# Shaping a minibinder against a DUF4375 domain-containing protein

The starting design is a 63-residue minibinder that lays its first and third helices against a DUF4375 domain-containing protein from Paenibacillaceae. The target sequence may cover just one domain of that protein.

Starting design: SALETPKNVVATYILIRADKVKGNKEVSSTLLRFAEQVFAAKTEEEVTAVYFKYTDVMRKYLQ

Target: MIPIAHYLYEISFSGYYQKKDWQNWADQRILKQTIAEEWLNDISLANSIEMLSNALGDLLISERFEVKNRTPSSDAIIGYYYLMYLEGKFSLQELLLKSGDEADGGEGASVECEEFYAISSQLEKDIFLMEDTDFHRKISVLYEPFGKIAQQQMEELEMY

Predicted structure:
């Protein structure tokens, strides 16, 4: 079972999907359906992340029961932060701090917040690291597993 | 027919929502007019256009 409600929530909570994006996602599915599903209409009309969470509520509960070994939500959210960084929407410092905050406060991230914060502090003390090829390789290696999670989730969202 | 399925889905959404907002006569009556437009539509493009009129009204109402 694909936990599609979790995927939509995680991409939206990260800010990778804005209000227009989760509404459009629902609209496109509604216009292709053969049977009306009220939760899709609720998503289409959700004007905030709180309304989106409410629209997904029963499905989120069902998915927690039915999907074993679900990927931690914080790993997906960090993955979407990385995609936004690659797209030029975040600076590297913003990526590191948001990743650290998510790992600190989120649901079971695979990397401890201290690791993100230590790299952020290192960069703050030596801005020339922005020109260091080995430093950027380290960032890519750190974030690659998270980016894969987000890309795989996005593929499932698009196929739904 | 191919047109009947999108009409049924979109009309169902609009009619369910009109009932839920019947405490606001202006919004509810507007949604009922949209449902009539869906029933009268002759193309999928017309159904799609009415659907987006419906979501525009509801998104403003829910703000």
């Amino acid at each position: 079972m694909i936990p599609i409600a979790h995927y939509l929530y995680e991409i939206s909570f990260s800010g990778y999907y804005q209000k227009k994006d989760w509404q459009n996602w629902a609209d496109q599915r509604i216009l292709k359906q053969t049977i009306a599903e009220e939760w899709l209409n609720d998503i289409s009309l959700a004007n905030s992340i709180e309304m989106l969470s409410n629209a997904l509520g029963d499905l989120l509960i069902s998915e927690r029961f039915e999907v074993k070994n679900r990927t931690p939500s914080s790993d997906a959210i960090i993955g979407y932060y990385y995609l936004m960084y690659l797209e030029g929407k975040f600076s590297l410092q913003e990526l590191l701090l948001k990743s650290g905050d998510e790992a600190d406060g989120g649901e079971g991230a695979s990397v401890e917040c201290e690791e993100f914060y230590a790299i952020s502090s290192q960069l703050e003390k030596d801005i020339f690291l922005m020109e260091d090829t080995d430093f950027h390789r380290k960032i890519s290696v750190l974030y690659e597993p998270f980016g894969k999670i987000a890309q795989q989730q996005m593929e499932e969202l698009e196929m739904y | 027919s191919a047109l009947e399925t999108p009409k049924n889905v979109v009309a169902t959404y609009i009619l369910i929502r009109a009932d839920k907002v019947k405490g606001n006569k202006e919004v509810s009556s507007t949604l009922l007019r949209f449902a009539e437009q869906v029933f009268a539509a002759k193309t999928e493009e017309e159904v799609t256009a009415v659907y987006f009129k419906y979501t525009d009204v509801m998104r403003k109402y829910l703000q």

Binder helix 1 follows the target loop from Gln33 to Glu37 and reaches the target's acidic Glu38 and Asp42. Helix 3 crosses a neighbouring helical surface that includes target Asp27, Ile30, Leu31, Ser44 and Leu45.

Every structure and effect on binding described here comes from computation, not from experiment. Each variant is compared with its parent, the best design up to that point, and its substitutions carry forward only if it ranks higher.

## Helix 3 and the target loop

What does T48I, a change from threonine to isoleucine in binder helix 3, do?

Prediction: The variant ranks about level with the parent. Thr48 only grazes target Leu31, whereas the larger, nonpolar isoleucine rests against it. The pairing is chemically reasonable but brings no clear gain.

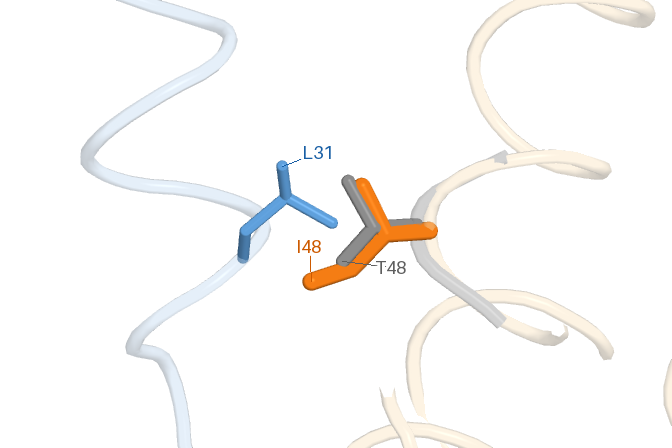
T48I beside target Leu31, with the old side chain in gray, the new one in orange and the target in blue. These views use one predicted model apiece and draw its polar contacts as dashes; the text counts only contacts that most of the models share.

How does the design fare with Y51L and M58Y together in helix 3?

Prediction: It is far less likely to bind, by the model. In the parent, Tyr51 hydrogen-bonds to target Asp27 and Ser44 and lies against target Ile30 and Leu31, while binder Met58 meets target Leu45. The variant cannot be placed reliably. Losing the hydroxyl at 51 or adding a rigid ring at 58 could each contribute.

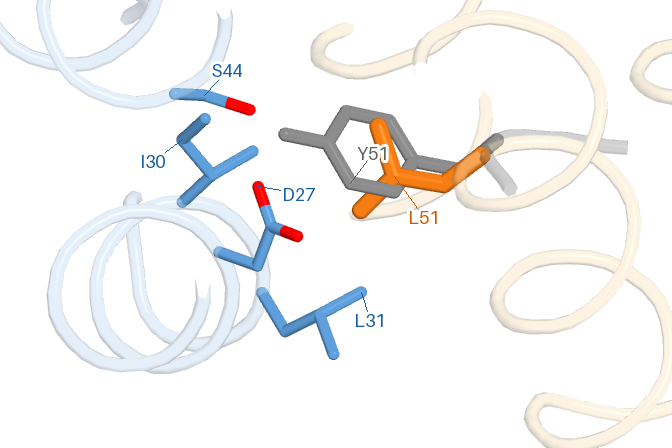
Y51L with target Asp27, Ile30, Leu31 and Ser44.

What happens when V9D puts an aspartate in helix 1?

Prediction: The predicted effect is negative. Val9 nestles along the target loop from Gln33 to Ala36, but Asp9 keeps only the Ala36 contact. Binder Thr12 also leaves target Ala36, and binder Tyr13 loses its hydrogen bond to target Gln33. A charge probably sits poorly where the loop shields it from water.

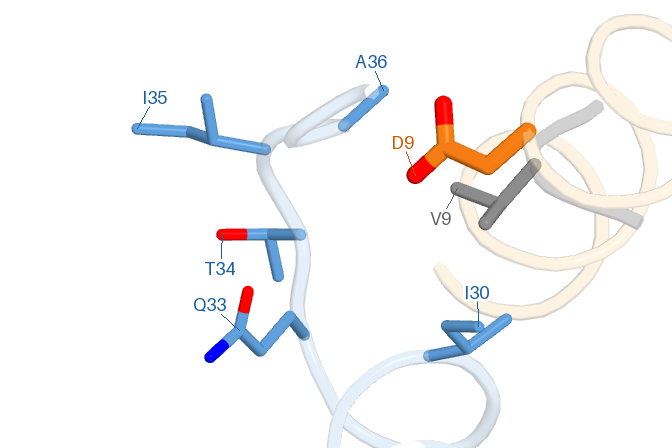
V9D with target Ile30 and the loop from Gln33 to Ala36.

What follows from F52V, which exchanges a helix 3 ring for a branched side chain?

Prediction: The substitution is expected to reduce affinity. Phe52 leans on target Asp27 and Leu31, while Val52 makes no lasting contact with the target. Valine is still hydrophobic but seems too short to span the gap.

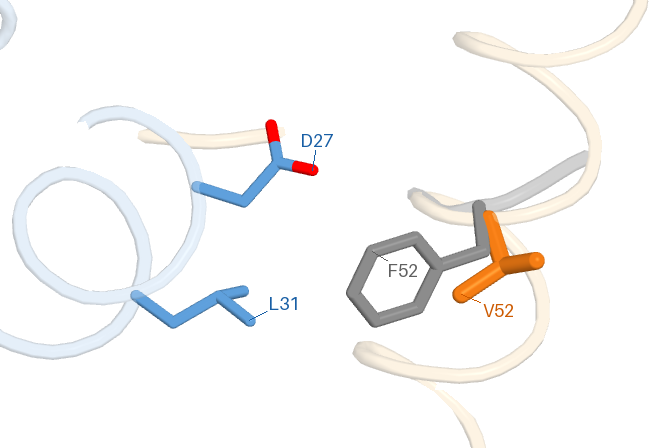
F52V with target Asp27 and Leu31.

How do V10E in helix 1 and L62N in helix 3 act together?

Prediction: The pair ranks far lower. The parent's Val10 skims target Leu31, and its Leu62 sits against target Leu45 and Met51. Both replacements bring polar groups toward nonpolar surfaces, a plausible cost, but the variant has no trustworthy modelled position and their effects cannot be separated.

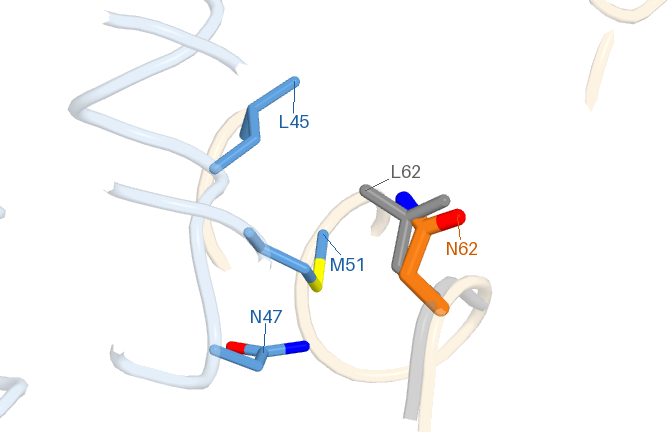
L62N, with the variant laid onto the parent's pose, near target Leu45, Asn47 and Met51.

What does Y51N do on its own in helix 3?

Prediction: The predicted effect is strongly negative. Tyr51 covers target Ile30 and Leu31 while hydrogen-bonding to target Asp27 and Ser44, and with Asn51 no dependable binding arrangement emerges. Asparagine can form hydrogen bonds too, but presumably lacks the necessary reach and nonpolar surface.

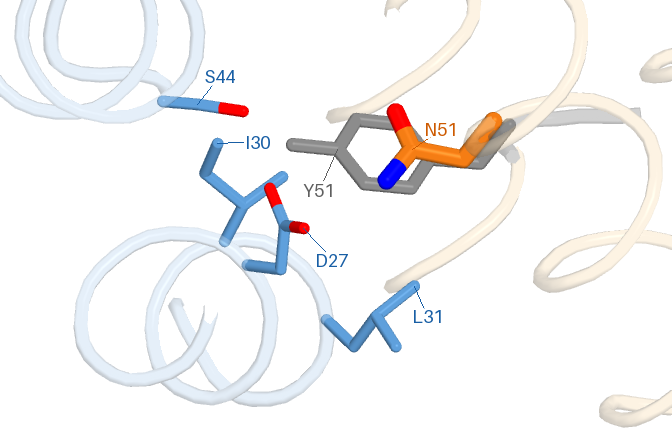
Y51N with target Asp27, Ile30, Leu31 and Ser44.

## Polar contacts and the ends of the binder

What comes of introducing amides with Y13N in helix 1 and R59Q in helix 3?

Prediction: The variant ranks far below the parent. Asn13 still meets target Asn41 but gives up the tyrosine's contacts with target Ile30, Gln33, Ala36 and Glu37. Arg59 forms a salt bridge to target Asp27 and hydrogen bonds to target Ser44 and Asn47, whereas Gln59 bonds only to the backbone of target Leu45. Either set of losses could matter.

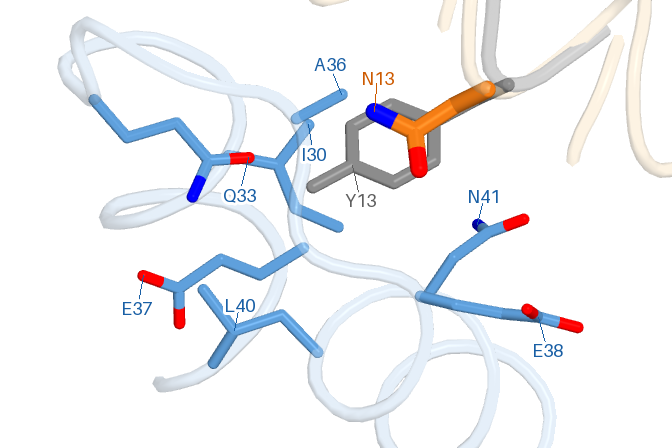
Y13N among target residues including Ile30, Gln33, Ala36, Glu37 and Asn41.

Where does a variant with T5W in helix 1 and F52H in helix 3 rank?

Prediction: It ranks much lower. Trp5 lies against target Thr34, as the threonine does. His52 merely brushes target Asp27 and lacks the phenylalanine's contact with target Leu31. That loss echoes F52V, although the bulky tryptophan may carry its own cost.

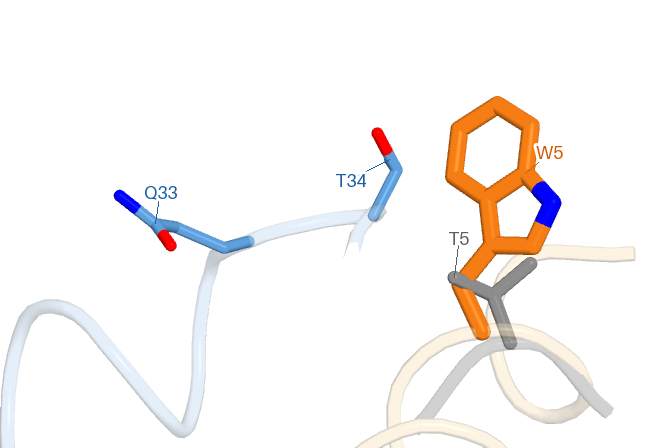
T5W with target Gln33 and Thr34.

What is the effect of Q63S at the binder's C-terminus?

Prediction: Expected affinity is essentially unchanged. Glutamine and serine both make only glancing contact with target Asn47, which suggests that this side chain, just beyond helix 3, contributes little.

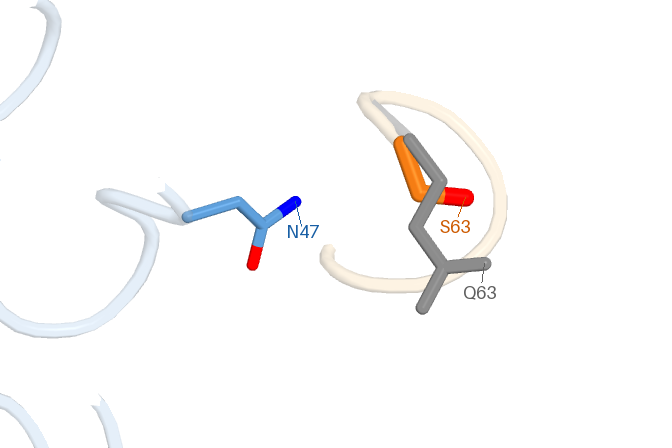
Q63S beside target Asn47.

## The binding faces of helices 1 and 3

How does R17W, which trades a charge for an aromatic ring in helix 1, fare?

Prediction: It ranks higher and becomes the parent. Arg17 forms a salt bridge with target Asp42 and touches target Leu45. Trp17 keeps only the leucine contact, and binder Tyr54 no longer presses against target Asn41. The contacts alone do not explain the gain, though a broad ring may shield the leucine well, and exposed salt bridges are often worth little.

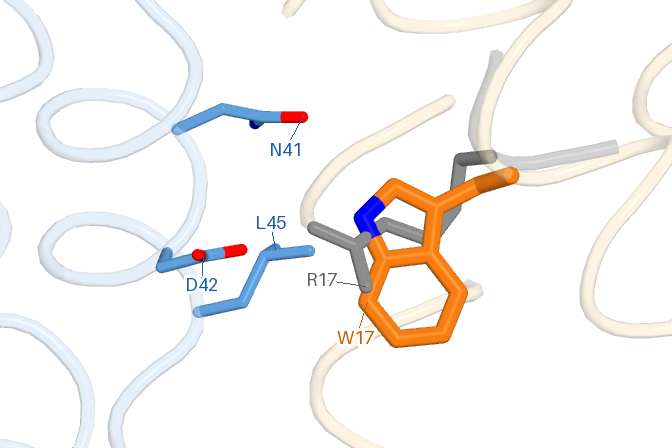
R17W with target Asn41, Asp42 and Leu45.

What happens when Y51G places a glycine in helix 3?

Prediction: Affinity is expected to fall sharply. Gly51 retains none of the tyrosine's contacts with target Asp27, Ile30, Leu31 and Ser44. Binder Phe52 also parts from target Leu31, although binder Thr48 now reaches it. Glycine may loosen the helix, but alongside Y51N this points to the tyrosine itself as an anchor.

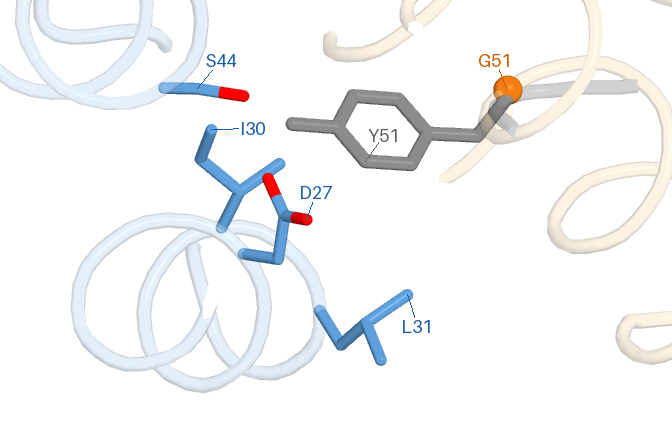
Y51G with target Asp27, Ile30, Leu31 and Ser44.

How does the design respond to a small polar residue in helix 1, V9S?

Prediction: It is less likely to bind, by the model. Val9 fits against target Gln33, Ile35 and Ala36, while Ser9 instead hydrogen-bonds to the backbone of target Gln33 and Thr34. Taken with V9D, this suggests that a nonpolar fit against the loop is worth more than a polar group here.

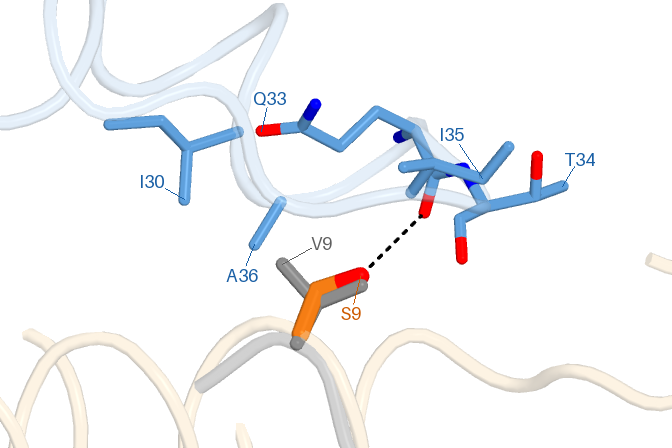
V9S with target Ile30, Gln33, Thr34, Ile35 and Ala36.

What results from W17V in helix 1 combined with T55V in helix 3?

Prediction: The predicted effect is large and negative. Val55 preserves the threonine's contact with target Leu45. Val17 hardly reaches target Asn41 or Leu45, where the tryptophan rests on the leucine, and binder Leu62 loses target Met51. Reduced cover from position 17 is a likely cause, but it is not isolated.

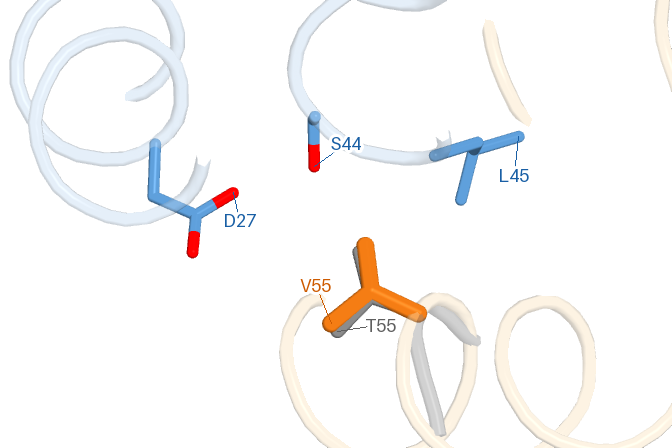
T55V with target Asp27, Ser44 and Leu45.

What do two leucines in helix 1, P6L and Y13L, do?

Prediction: Together they are expected to enhance affinity, and both join Trp17 in the new parent. Pro6 has no regular partner on the target, whereas Leu6 reaches target Leu31. Leu13 sheds the tyrosine's hydrogen bonds but stays against target Ile30, Ala36 and Asn41, and binder Ile16 gains contact with target Glu38. A better nonpolar fit along the helix may explain the gain, which belongs to the pair.

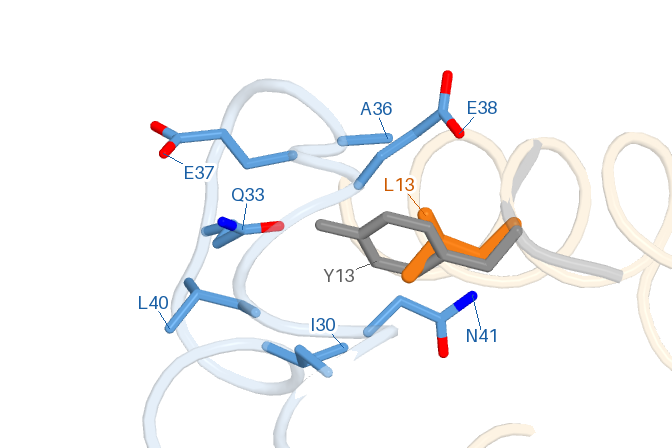
Y13L among target residues including Ile30, Gln33, Ala36, Glu38 and Asn41.

## Around target Leu45 and Leu31

How does L62M, near the end of helix 3, compare with the parent?

Prediction: The two rank about the same. Leu62 sits against target Leu45, while the more flexible methionine lightly brushes target Leu45, Asn47 and Met51. Binder Arg59 also loses its contact with target Leu45. This edge appears to tolerate a looser nonpolar fit, and Leu62 stays.

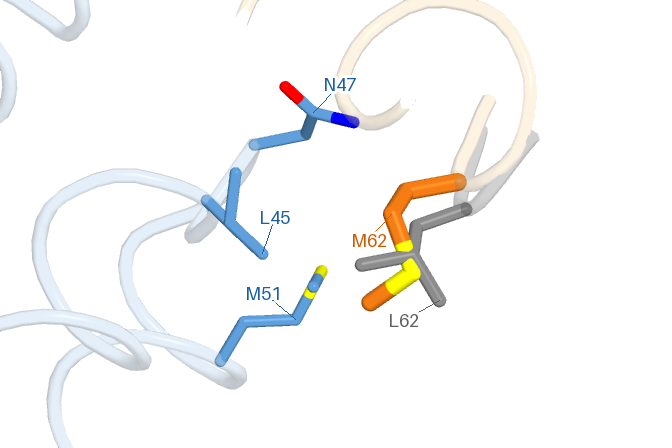
L62M with target Leu45, Asn47 and Met51.

What happens when W17V in helix 1 is paired with Y54L in helix 3?

Prediction: The model makes binding far less likely. Val17 again only skirts target Leu45, and Leu54 cannot supply the tyrosine's hydrogen bond to target Asn41. Binder Leu13 also leaves target Ile30. New contacts, including a salt bridge from binder Lys20 to target Asp42, apparently do not compensate. Each substitution's share is unknown.

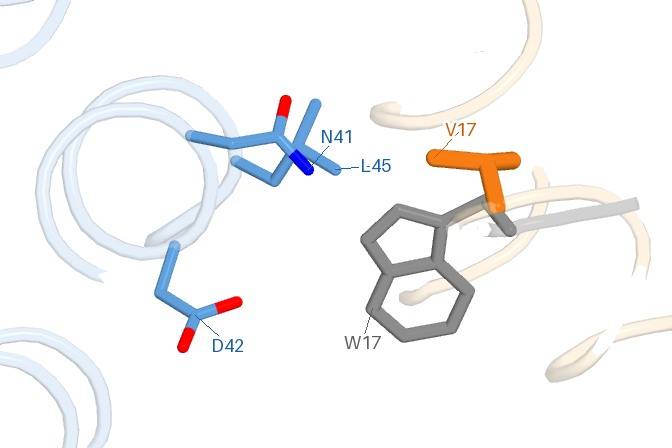
W17V with target Asn41, Asp42 and Leu45.

What is the effect of adding positive charges to helix 1 with L6K and W17R?

Prediction: The predicted effect is neutral, so the parent stands. Lys6 replaces the leucine's nonpolar contact with a hydrogen bond to the backbone of target Leu31. Arg17 restores the salt bridge to target Asp42 and still reaches target Leu45, while binder Tyr54 settles against target Asn41 again. These gains may offset the lost nonpolar surface. Unlike valine, arginine shares tryptophan's long reach.

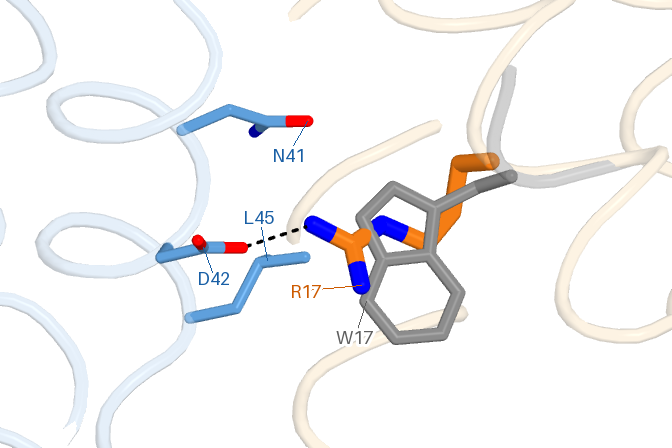
W17R with target Asn41, Asp42 and Leu45.

How do V10F and L13T, a turn apart in helix 1, fare together?

Prediction: They are expected to reduce affinity greatly. Phe10 lies against target Ile30 and Leu31, where valine only grazes the latter. Thr13 hydrogen-bonds to target Asn41 but lacks the leucine's contacts with target Ile30 and Ala36. Binder Leu6, Thr12 and Ile16 also lose contacts, so the new ring may wedge the helix away, the threonine may leave a gap, or both.

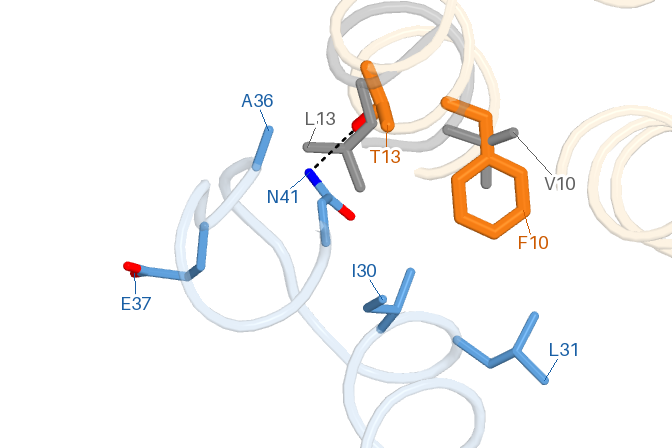
V10F and L13T with target Ile30, Leu31, Ala36, Glu37 and Asn41.

What does T48L do in helix 3?

Prediction: The ranking hardly moves, and Thr48 stays. Leucine turns the threonine's faint touch on target Leu31 into a fuller contact. As with T48I, this adds little, perhaps because other binder residues already cover that leucine.

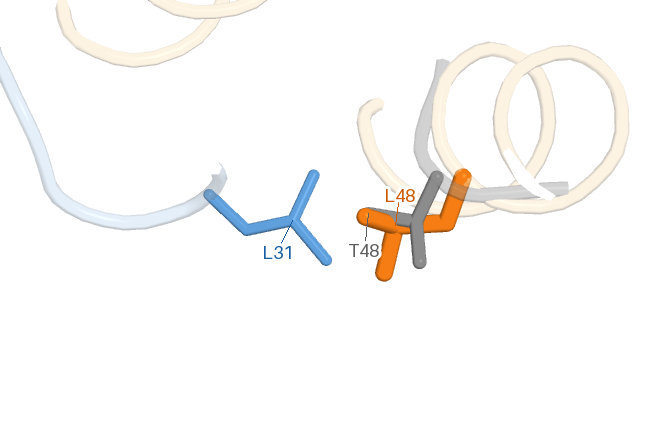
T48L beside target Leu31.

## The whole interface

The best design carries P6L, Y13L and R17W. It ranks far higher than the starting design, and its interface is predicted with confidence.

Final design: SALETLKNVVATLILIWADKVKGNKEVSSTLLRFAEQVFAAKTEEEVTAVYFKYTDVMRKYLQ

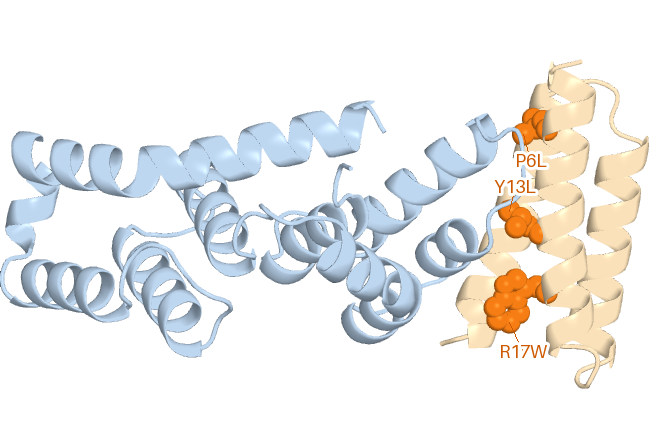
The final complex, with the target in pale blue, the binder in pale orange and the side chains changed by P6L, Y13L and R17W as orange spheres.

On helix 3, the predictions favor aromatic residues at 51 and 52. Tyr51 combines nonpolar cover of target Ile30 and Leu31 with hydrogen bonds to target Asp27 and Ser44, and Phe52 extends that cover. The hydrogen-bonding Tyr54, charged Arg59 and nonpolar Met58 also look worth keeping, as does leucine or methionine at 62, though the evidence against their other replacements comes only from paired substitutions.

On helix 1, the predictions favor nonpolar valine at 9 against the target loop, leucines at 6 and 13 as a pair, and a side chain at 17 long enough to reach target Leu45. Tryptophan outranks arginine there in a direct comparison, although Arg17 with Lys6 roughly matches Trp17 with Leu6.

The substitutions tried at binder positions 48 and 63 bring no predicted benefit. The changes to avoid, by the model, are shrinking the aromatics at 51 and 52, putting a polar or charged residue at 9 and, on paired evidence, using short side chains at 13 or 17.